The starting design is a nanobody modelled against a TrmB N-terminal domain-containing transcription regulator from Halobacteria. Structures and changes in binding are all computed, and nothing is measured at the bench.

Target: MTGEADNRAREEAIEQLTELGLGLYAARTFVGLTVLSRGTAVEVSRTTDVPRTRVYDAVEELSEAGLVAIEESTPKRFTPVGGDEAADLLLERYESRVETLRAALSTVEGEHDRS

Starting nanobody: QVQLVETGGGLVQPGGSLKLSCAASGSSISTYGLGWYRQAPGKQRELVATMARRGLTFSEDSVKGRFTISRDNAKNTVYLQMNSLKPEDTAVYYCNAADPDDPDVEYWGQGTQVTVSS

The predicted pose of the binder on its target:
């Protein structure tokens, strides 16, 4: 399947994932895994522009975000969470980052007031 | 700019062990994905083991259980512990550091020779 609508959806997902704070290779890897449903580093590199050697860093980032499960088979296999769950997890993480920002900006504003 | 220098290679008998070191300078290794690669004469360079930026490790099947990648951030050094060495492990071993967020940022060492022979 090579439909233009499918390619546009992949590109849009990658763009939104990077805007939500994922590294470029992590975003590409997650979308590639979503297409595969379950894949190895080799399969990810064949489906995406991510070099096989960079897939492991991408998977580490994704796993820490709760977006991917790592199976210790030989070869290792990676399973992404579903799209709705990914959206929920990323929203929660983004909200947490905004709260951290809010606290930090309050401190910075306090520095100005203490002239 | 990161410079990587491998040491610890040498001649070893089958079944023996070696520990390779890769000293980094110019920037902290904690910000990079790290890897060890090897290249035997007449063959393509192949991945041996990687350590992702926050510590998740992977080893290729041919060395799994025998080779362990590790790092010491205080010494800015990455290591490869090689046990149960086989003649097939004979190669030049290269250290690699790559920024997982920037495709254009990748550094390689000059390599260290490991020879496993009777």
């Amino acid at each position: 399947m090579t439909g233009e609508a499918d390619n546009r959806a992949r590109e849009e997902a990658i763009e939104q994932l990077t805007e939500l704070g994922l590294g470029l290779y992590a975003a590409r890897t997650f979308v590639g895994l979503t297409v595969l449903s379950r894949g190895t580093a080799v399969e990810v590199s064949r489906t995406t522009d991510v070099p096989r050697t960079r897939v492991y860093d991408a998977v580490e980032e994704l796993s820490e975000a709760g977006l991917v499960a790592i199976e210790e088979s030989t070869p290792k296999r990676f399973t992404p969470v579903g799209g709705d769950e990914a959206a929920d997890l990323l929203l929660e993480r983004y909200e947490s980052r905004v709260e951290t920002l809010r606290a930090a900006l309050s401190t910075v504003e306090g520095e100005h007031d203490r002239s | 700019q990161v410079q990587l220098v491998e040491t610890g290679g040498g001649l070893v008998q089958p079944g023996g062990s070696l520990k390779l070191s890769c000293a980094a300078s110019g920037s902290s290794i904690s910000t990079y994905g790290l890897g060890w690669y090897r290249q035997a004469p007449g063959k393509q360079r192949e991945l041996v083991a990687t350590m992702a930026r926050r510590g998740l490790t992977f080893s290729e099947d041919s060395v799994k259980g025998r080779f362990t990648i590790s790092r010491d951030n205080a010494k800015n050094t990455v290591y490869l512990q090689m046990n149960s060495l086989k003649p097939e492990d004979t190669a030049v071993y290269y250290c690699n550091a790559a920024d997982p967020d920037d495709p254009d940022v990748e550094y390689w060492g000059q390599g260290t020779q490991v020879t496993v022979s009777s």

Numbering runs sequentially along each chain and follows no antibody scheme. Both chains have an R54 and an E60, so ownership matters.

The nanobody sits mainly on the target helix that carries R52, T53, R54, Y56, D57, E60 and E64. In CDR2, the backbone of binder R54, G55 and L56 hydrogen-bonds to target E60, and that of binder R53 to target D57. Binder R54 also makes a salt bridge with target E64, while binder F58 lies against target Y56, K76 and F78. In CDR3, A98, P100 and P103 rest on target R54, D57 and Y25, respectively. Framework E60 pairs with target R52. Each variant below changes the binder and is compared with the working design, the best one up to that point.

R54N ranks worse than the start. The binder's arginine reaches target E64 and pairs with its charge, which a short, neutral asparagine cannot do. The variant has no dependable docked structure, so loss of that salt bridge is an inferred cause.

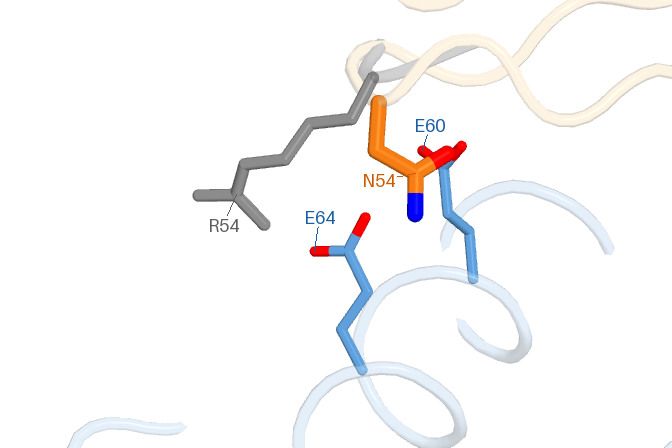
R54N is laid onto the earlier design's pose near target E60 and E64, with the old side chain gray, the new one orange and target residues blue. Here and below, any dashes link polar atoms that lie close in one sampled model; only those that persist from model to model count as bonds in the text.

D101K reduces predicted binding. Binder D101 lies near target E61, a pairing of like charges that lysine might be expected to relieve. Instead the complex becomes uncertain, and the contacts do not explain why.

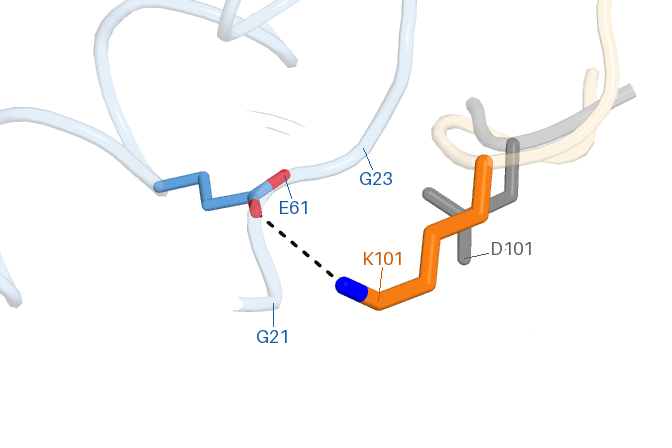
D101K is shown with target G21, G23 and E61.

A98E/P103I is expected to hurt. Binder A98 touches target R54, and binder P103 touches target Y25. Glutamate adds bulk and charge, while isoleucine frees a backbone that proline restrains. The model cannot place this variant reliably, and the pair alone does not show which replacement is responsible.

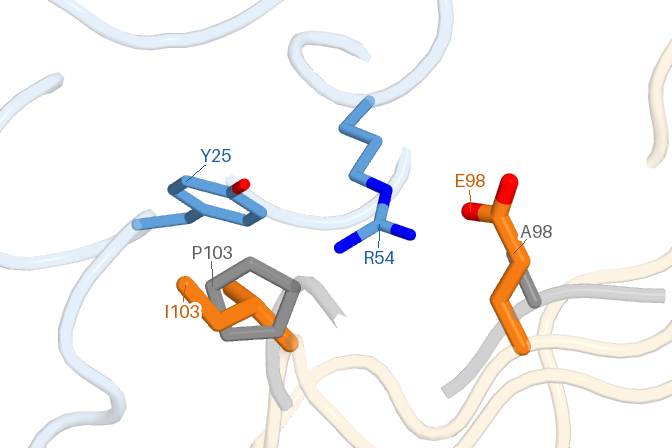
A98E and P103I are shown with target Y25 and R54.

With R53N, the modelled interface deteriorates. Binder R53 bonds to target D57 through its backbone, which asparagine could in principle also do, yet no clear binding mode emerges. The arginine's positive charge may help beside this acidic stretch, although it forms no salt bridge there.

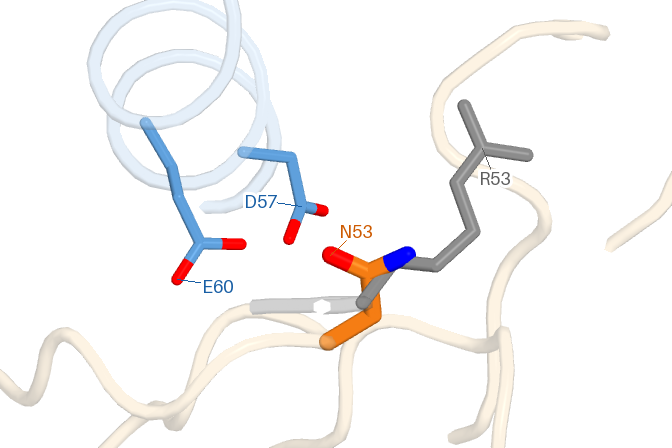
R53N is shown with target D57 and E60.

T50V improves predicted binding. The binder's threonine only grazes target Y56, whereas valine settles against it. The two side chains have nearly the same shape, and trading a hydroxyl for a methyl probably gives the aromatic ring a better nonpolar partner. Binder D61 loses its contact with target T74, but the balance is favorable, and T50V becomes the working design.

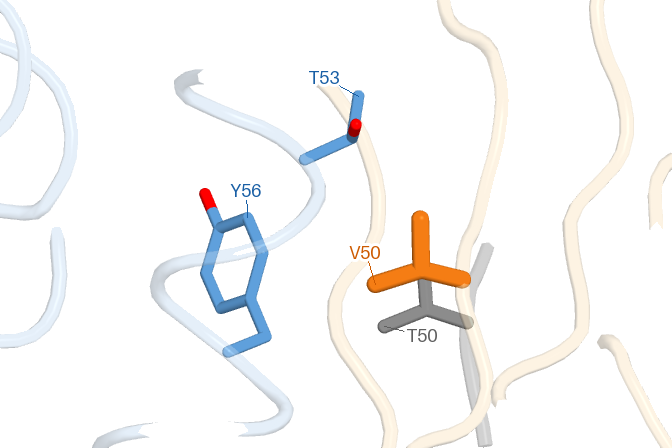
T50V is shown with target T53 and Y56.

G33F is predicted to be severely damaging. This CDR1 glycine makes only glancing contact with target D57, and with phenylalanine in its place the docking is unresolved. A plausible reading is that there is little room here for a side chain, especially a large ring beside a carboxylate.

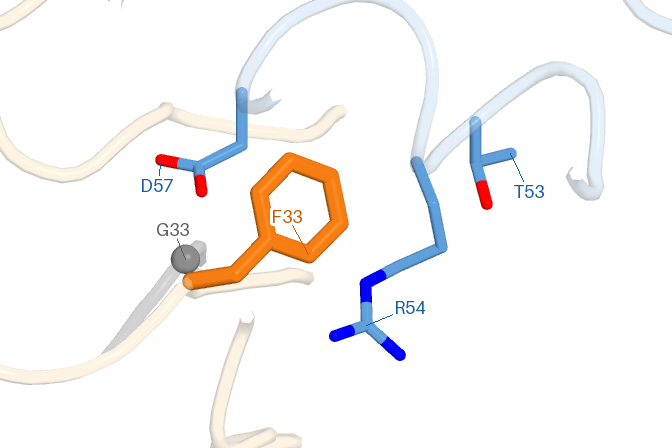
G33F is shown with target T53, R54 and D57.

G33E/R53K ranks far worse, and its orientation on the target is uncertain. Glutamate adds bulk and a like charge near target D57. Lysine keeps the charge of binder R53, whose backbone bonds to both target D57 and E60 in the working design, but lacks its guanidinium group. Both positions have already fared poorly when changed alone, so either replacement could contribute.

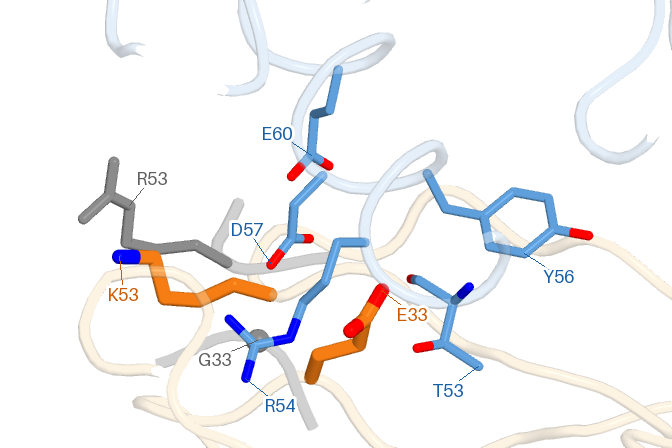
G33E and R53K are shown with target T53, R54, Y56, D57 and E60.

A52P sharply reduces predicted binding. Binder A52 fits against target D57 and E60, just ahead of the CDR2 residues that hydrogen-bond through their backbone. Proline restricts the main chain and could distort that loop, though no trustworthy structure is available to confirm this.

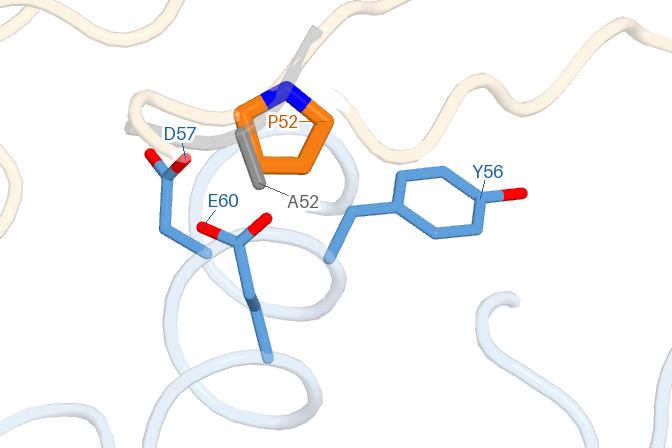
A52P is shown with target Y56, D57 and E60.

D104G leaves predicted binding essentially unchanged. Neither aspartate nor glycine at this CDR3 position keeps a steady hold on the target, which fits the lack of effect. The working design retains D104.

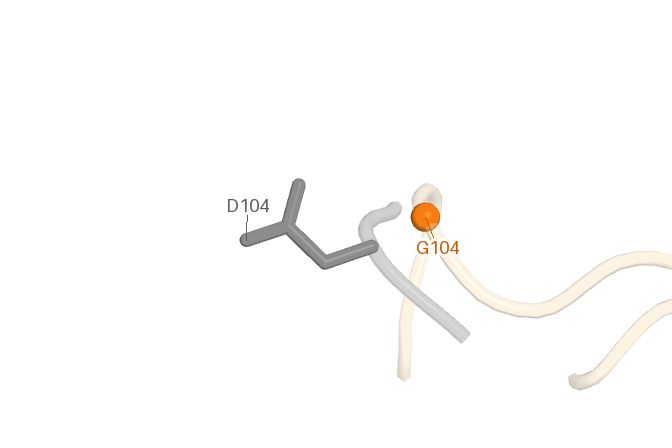
D104G is shown with no target residue close enough to be drawn.

G55M is expected to hurt. Binder G55 offers its backbone to target E60, and the methionine variant has no well-defined placement. Glycine can adopt turn geometries that are costly for other residues, so it may be what lets CDR2 curl around the carboxylate.

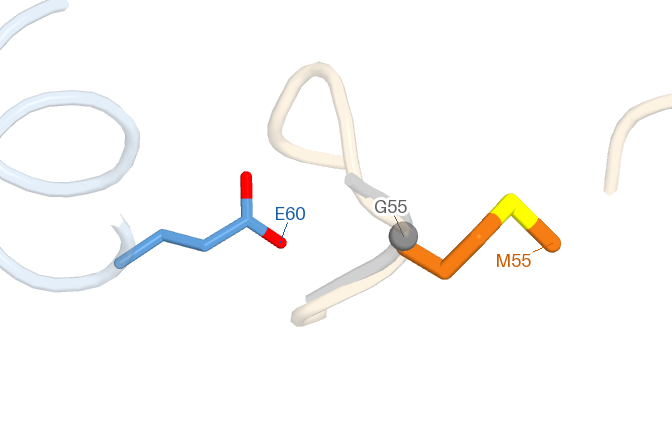
G55M is shown with target E60.

P103I on its own is predicted to be tolerated, ranking about level with the working design. The binder's isoleucine keeps the contact with target Y25, reaches target P51 and gains a backbone hydrogen bond to target R54. These additions bring no clear benefit, and proline stays. The result points to A98E as the likelier problem in the earlier pair, although that pair was tested without T50V.

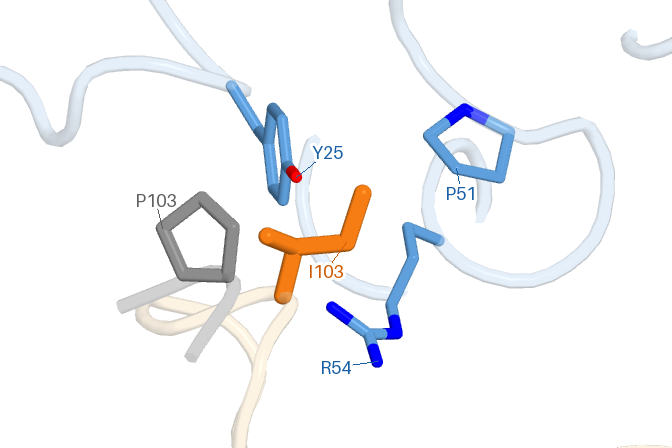
P103I is shown with target Y25, P51 and R54.

L56F ranks worse. Like the binder's leucine, phenylalanine lies against target E60 and I70 and keeps the backbone hydrogen bond to E60. Since the partners are unchanged, they do not account for the drop. The flat, rigid ring may simply fit less well than a branched aliphatic chain.

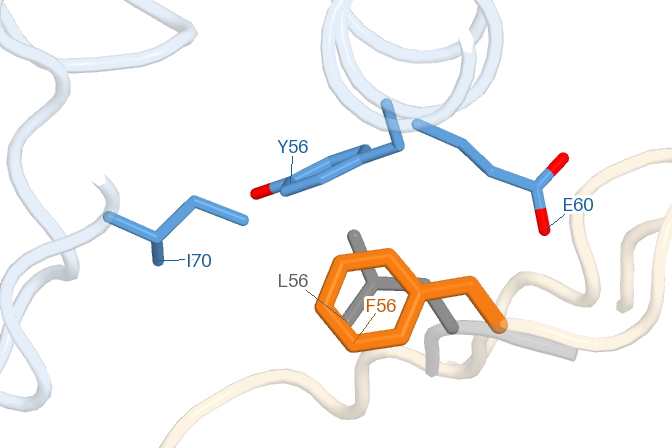
L56F is shown with target Y56, E60 and I70.

Under R53S/F58L, the modelled interface deteriorates greatly. Serine removes the long, charged side chain of binder R53 near target D57 and E60, and leucine replaces the ring that meets target Y56, K76 and F78. The new contacts cannot be read with any certainty. Every variant that alters R53 has ranked lower, but this pair does not separate its effect from that of F58L.

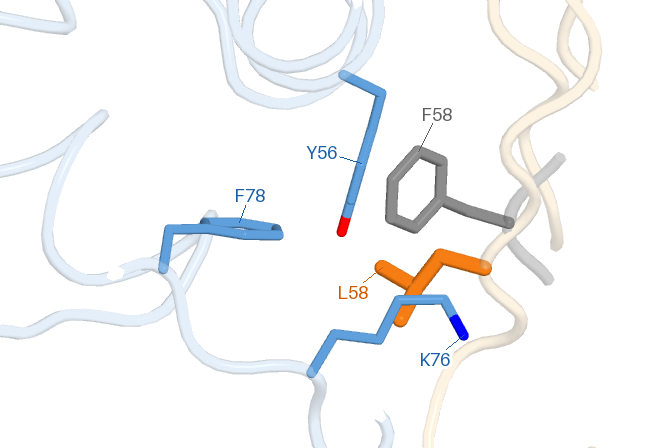
The F58L replacement is shown with target Y56, K76 and F78.

F58D is predicted to be strongly advantageous. The binder gives up the ring's contacts with target K76 and F78, while the aspartate stays against target Y56 and hydrogen-bonds to it. Binder A52 now also touches target Y56, and binder L56 gains target Y56 and K76, though the hydrogen bond from binder K64 to target T74 is lost. A small polar side chain appears to satisfy the tyrosine while letting CDR2 settle closer, and its negative charge may suit the nearby target K76. The working design is now T50V/F58D.

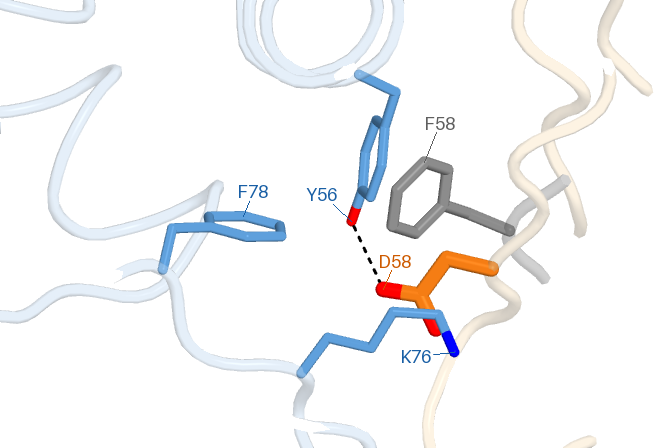
F58D is shown with target Y56, K76 and F78.

L56F, tried on this new background, again reduces predicted binding. Phenylalanine keeps the leucine's contacts with target Y56, E60, I70 and K76 and extends to target F78, but binder A52 loses touch with target Y56. The ring may be nudging the loop out of place. On both backgrounds leucine ranks higher, even when the larger residue reaches more of the target.

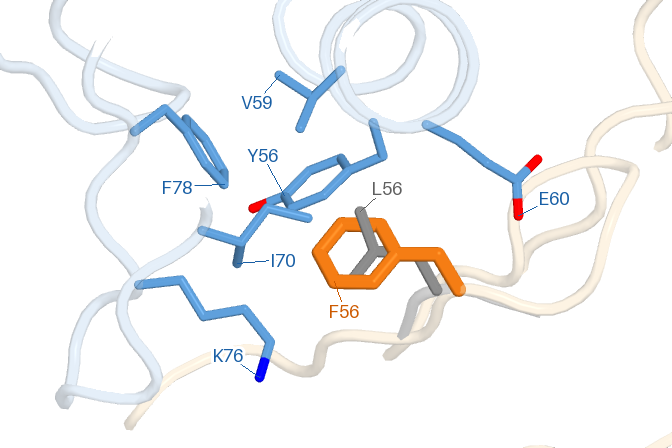
L56F is shown with target Y56, V59, E60, I70, K76 and F78.

R54K/A98R ranks better. Binder K54 preserves the backbone hydrogen bond to target E60 and the salt bridge with target E64, consistent with a need for a long, positive side chain. Binder R98 still lies along target R54, now with like charges close together, but it also forms a salt bridge with target D57. That nearby acid could explain why the earlier variant with glutamate at 98 fared poorly. Meanwhile binder A52 loses target Y56 and D57, and binder R53 loses its backbone bond to D57. The new salt bridge may outweigh these costs, but neither replacement is tested alone, so the credit belongs to the pair. Both are carried forward.

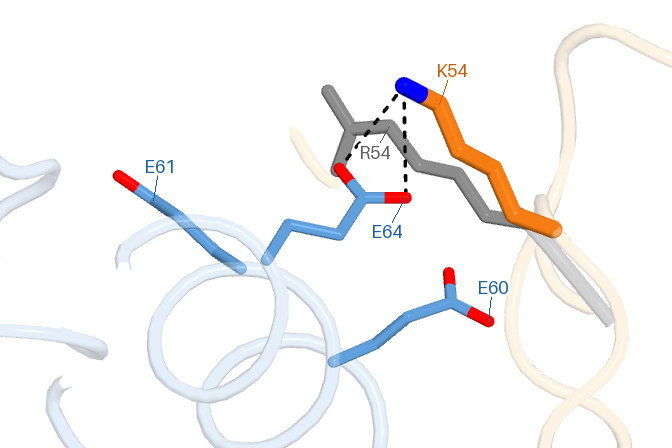
The R54K replacement is shown with target E60, E61 and E64.

The best design overall is T50V/R54K/F58D/A98R, which ranks far better than the start and has a confidently modelled interface.

Final nanobody: QVQLVETGGGLVQPGGSLKLSCAASGSSISTYGLGWYRQAPGKQRELVAVMARKGLTDSEDSVKGRFTISRDNAKNTVYLQMNSLKPEDTAVYYCNARDPDDPDVEYWGQGTQVTVSS

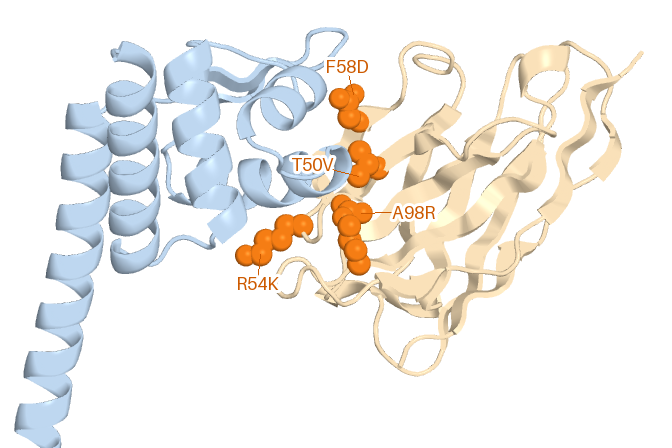
The whole final complex is shown with the target pale blue, the binder pale orange and the side chains that differ from the start as orange spheres.

For this target, the predictions favor a CDR2 whose backbone, from binder 53 to 56, hydrogen-bonds around target E60. They favor keeping A52, R53 and G55 in that loop, with lysine or arginine at 54 to reach target E64. Target Y56 is the other focus, best served by a small nonpolar valine at binder 50, a hydrogen-bonding aspartate at 58 and leucine at 56, which also covers target V59, I70 and K76. In CDR3, arginine at 98, introduced together with K54, pairs with target D57, while the backbone of binder D99, P103 and V105 engages target R54. The salt bridge from framework E60 to target R52 is present in both the starting and final designs but is never tested.

The predictions disfavor bulk at binder 33 and 55, proline at 52, an aromatic ring at 56, asparagine at 53 or 54, lysine at 101 and probably glutamate at 98. Isoleucine at 103 and glycine at 104 are tolerated without gain. Throughout, a side chain's modelled fit appears to matter more than how much of the target it touches.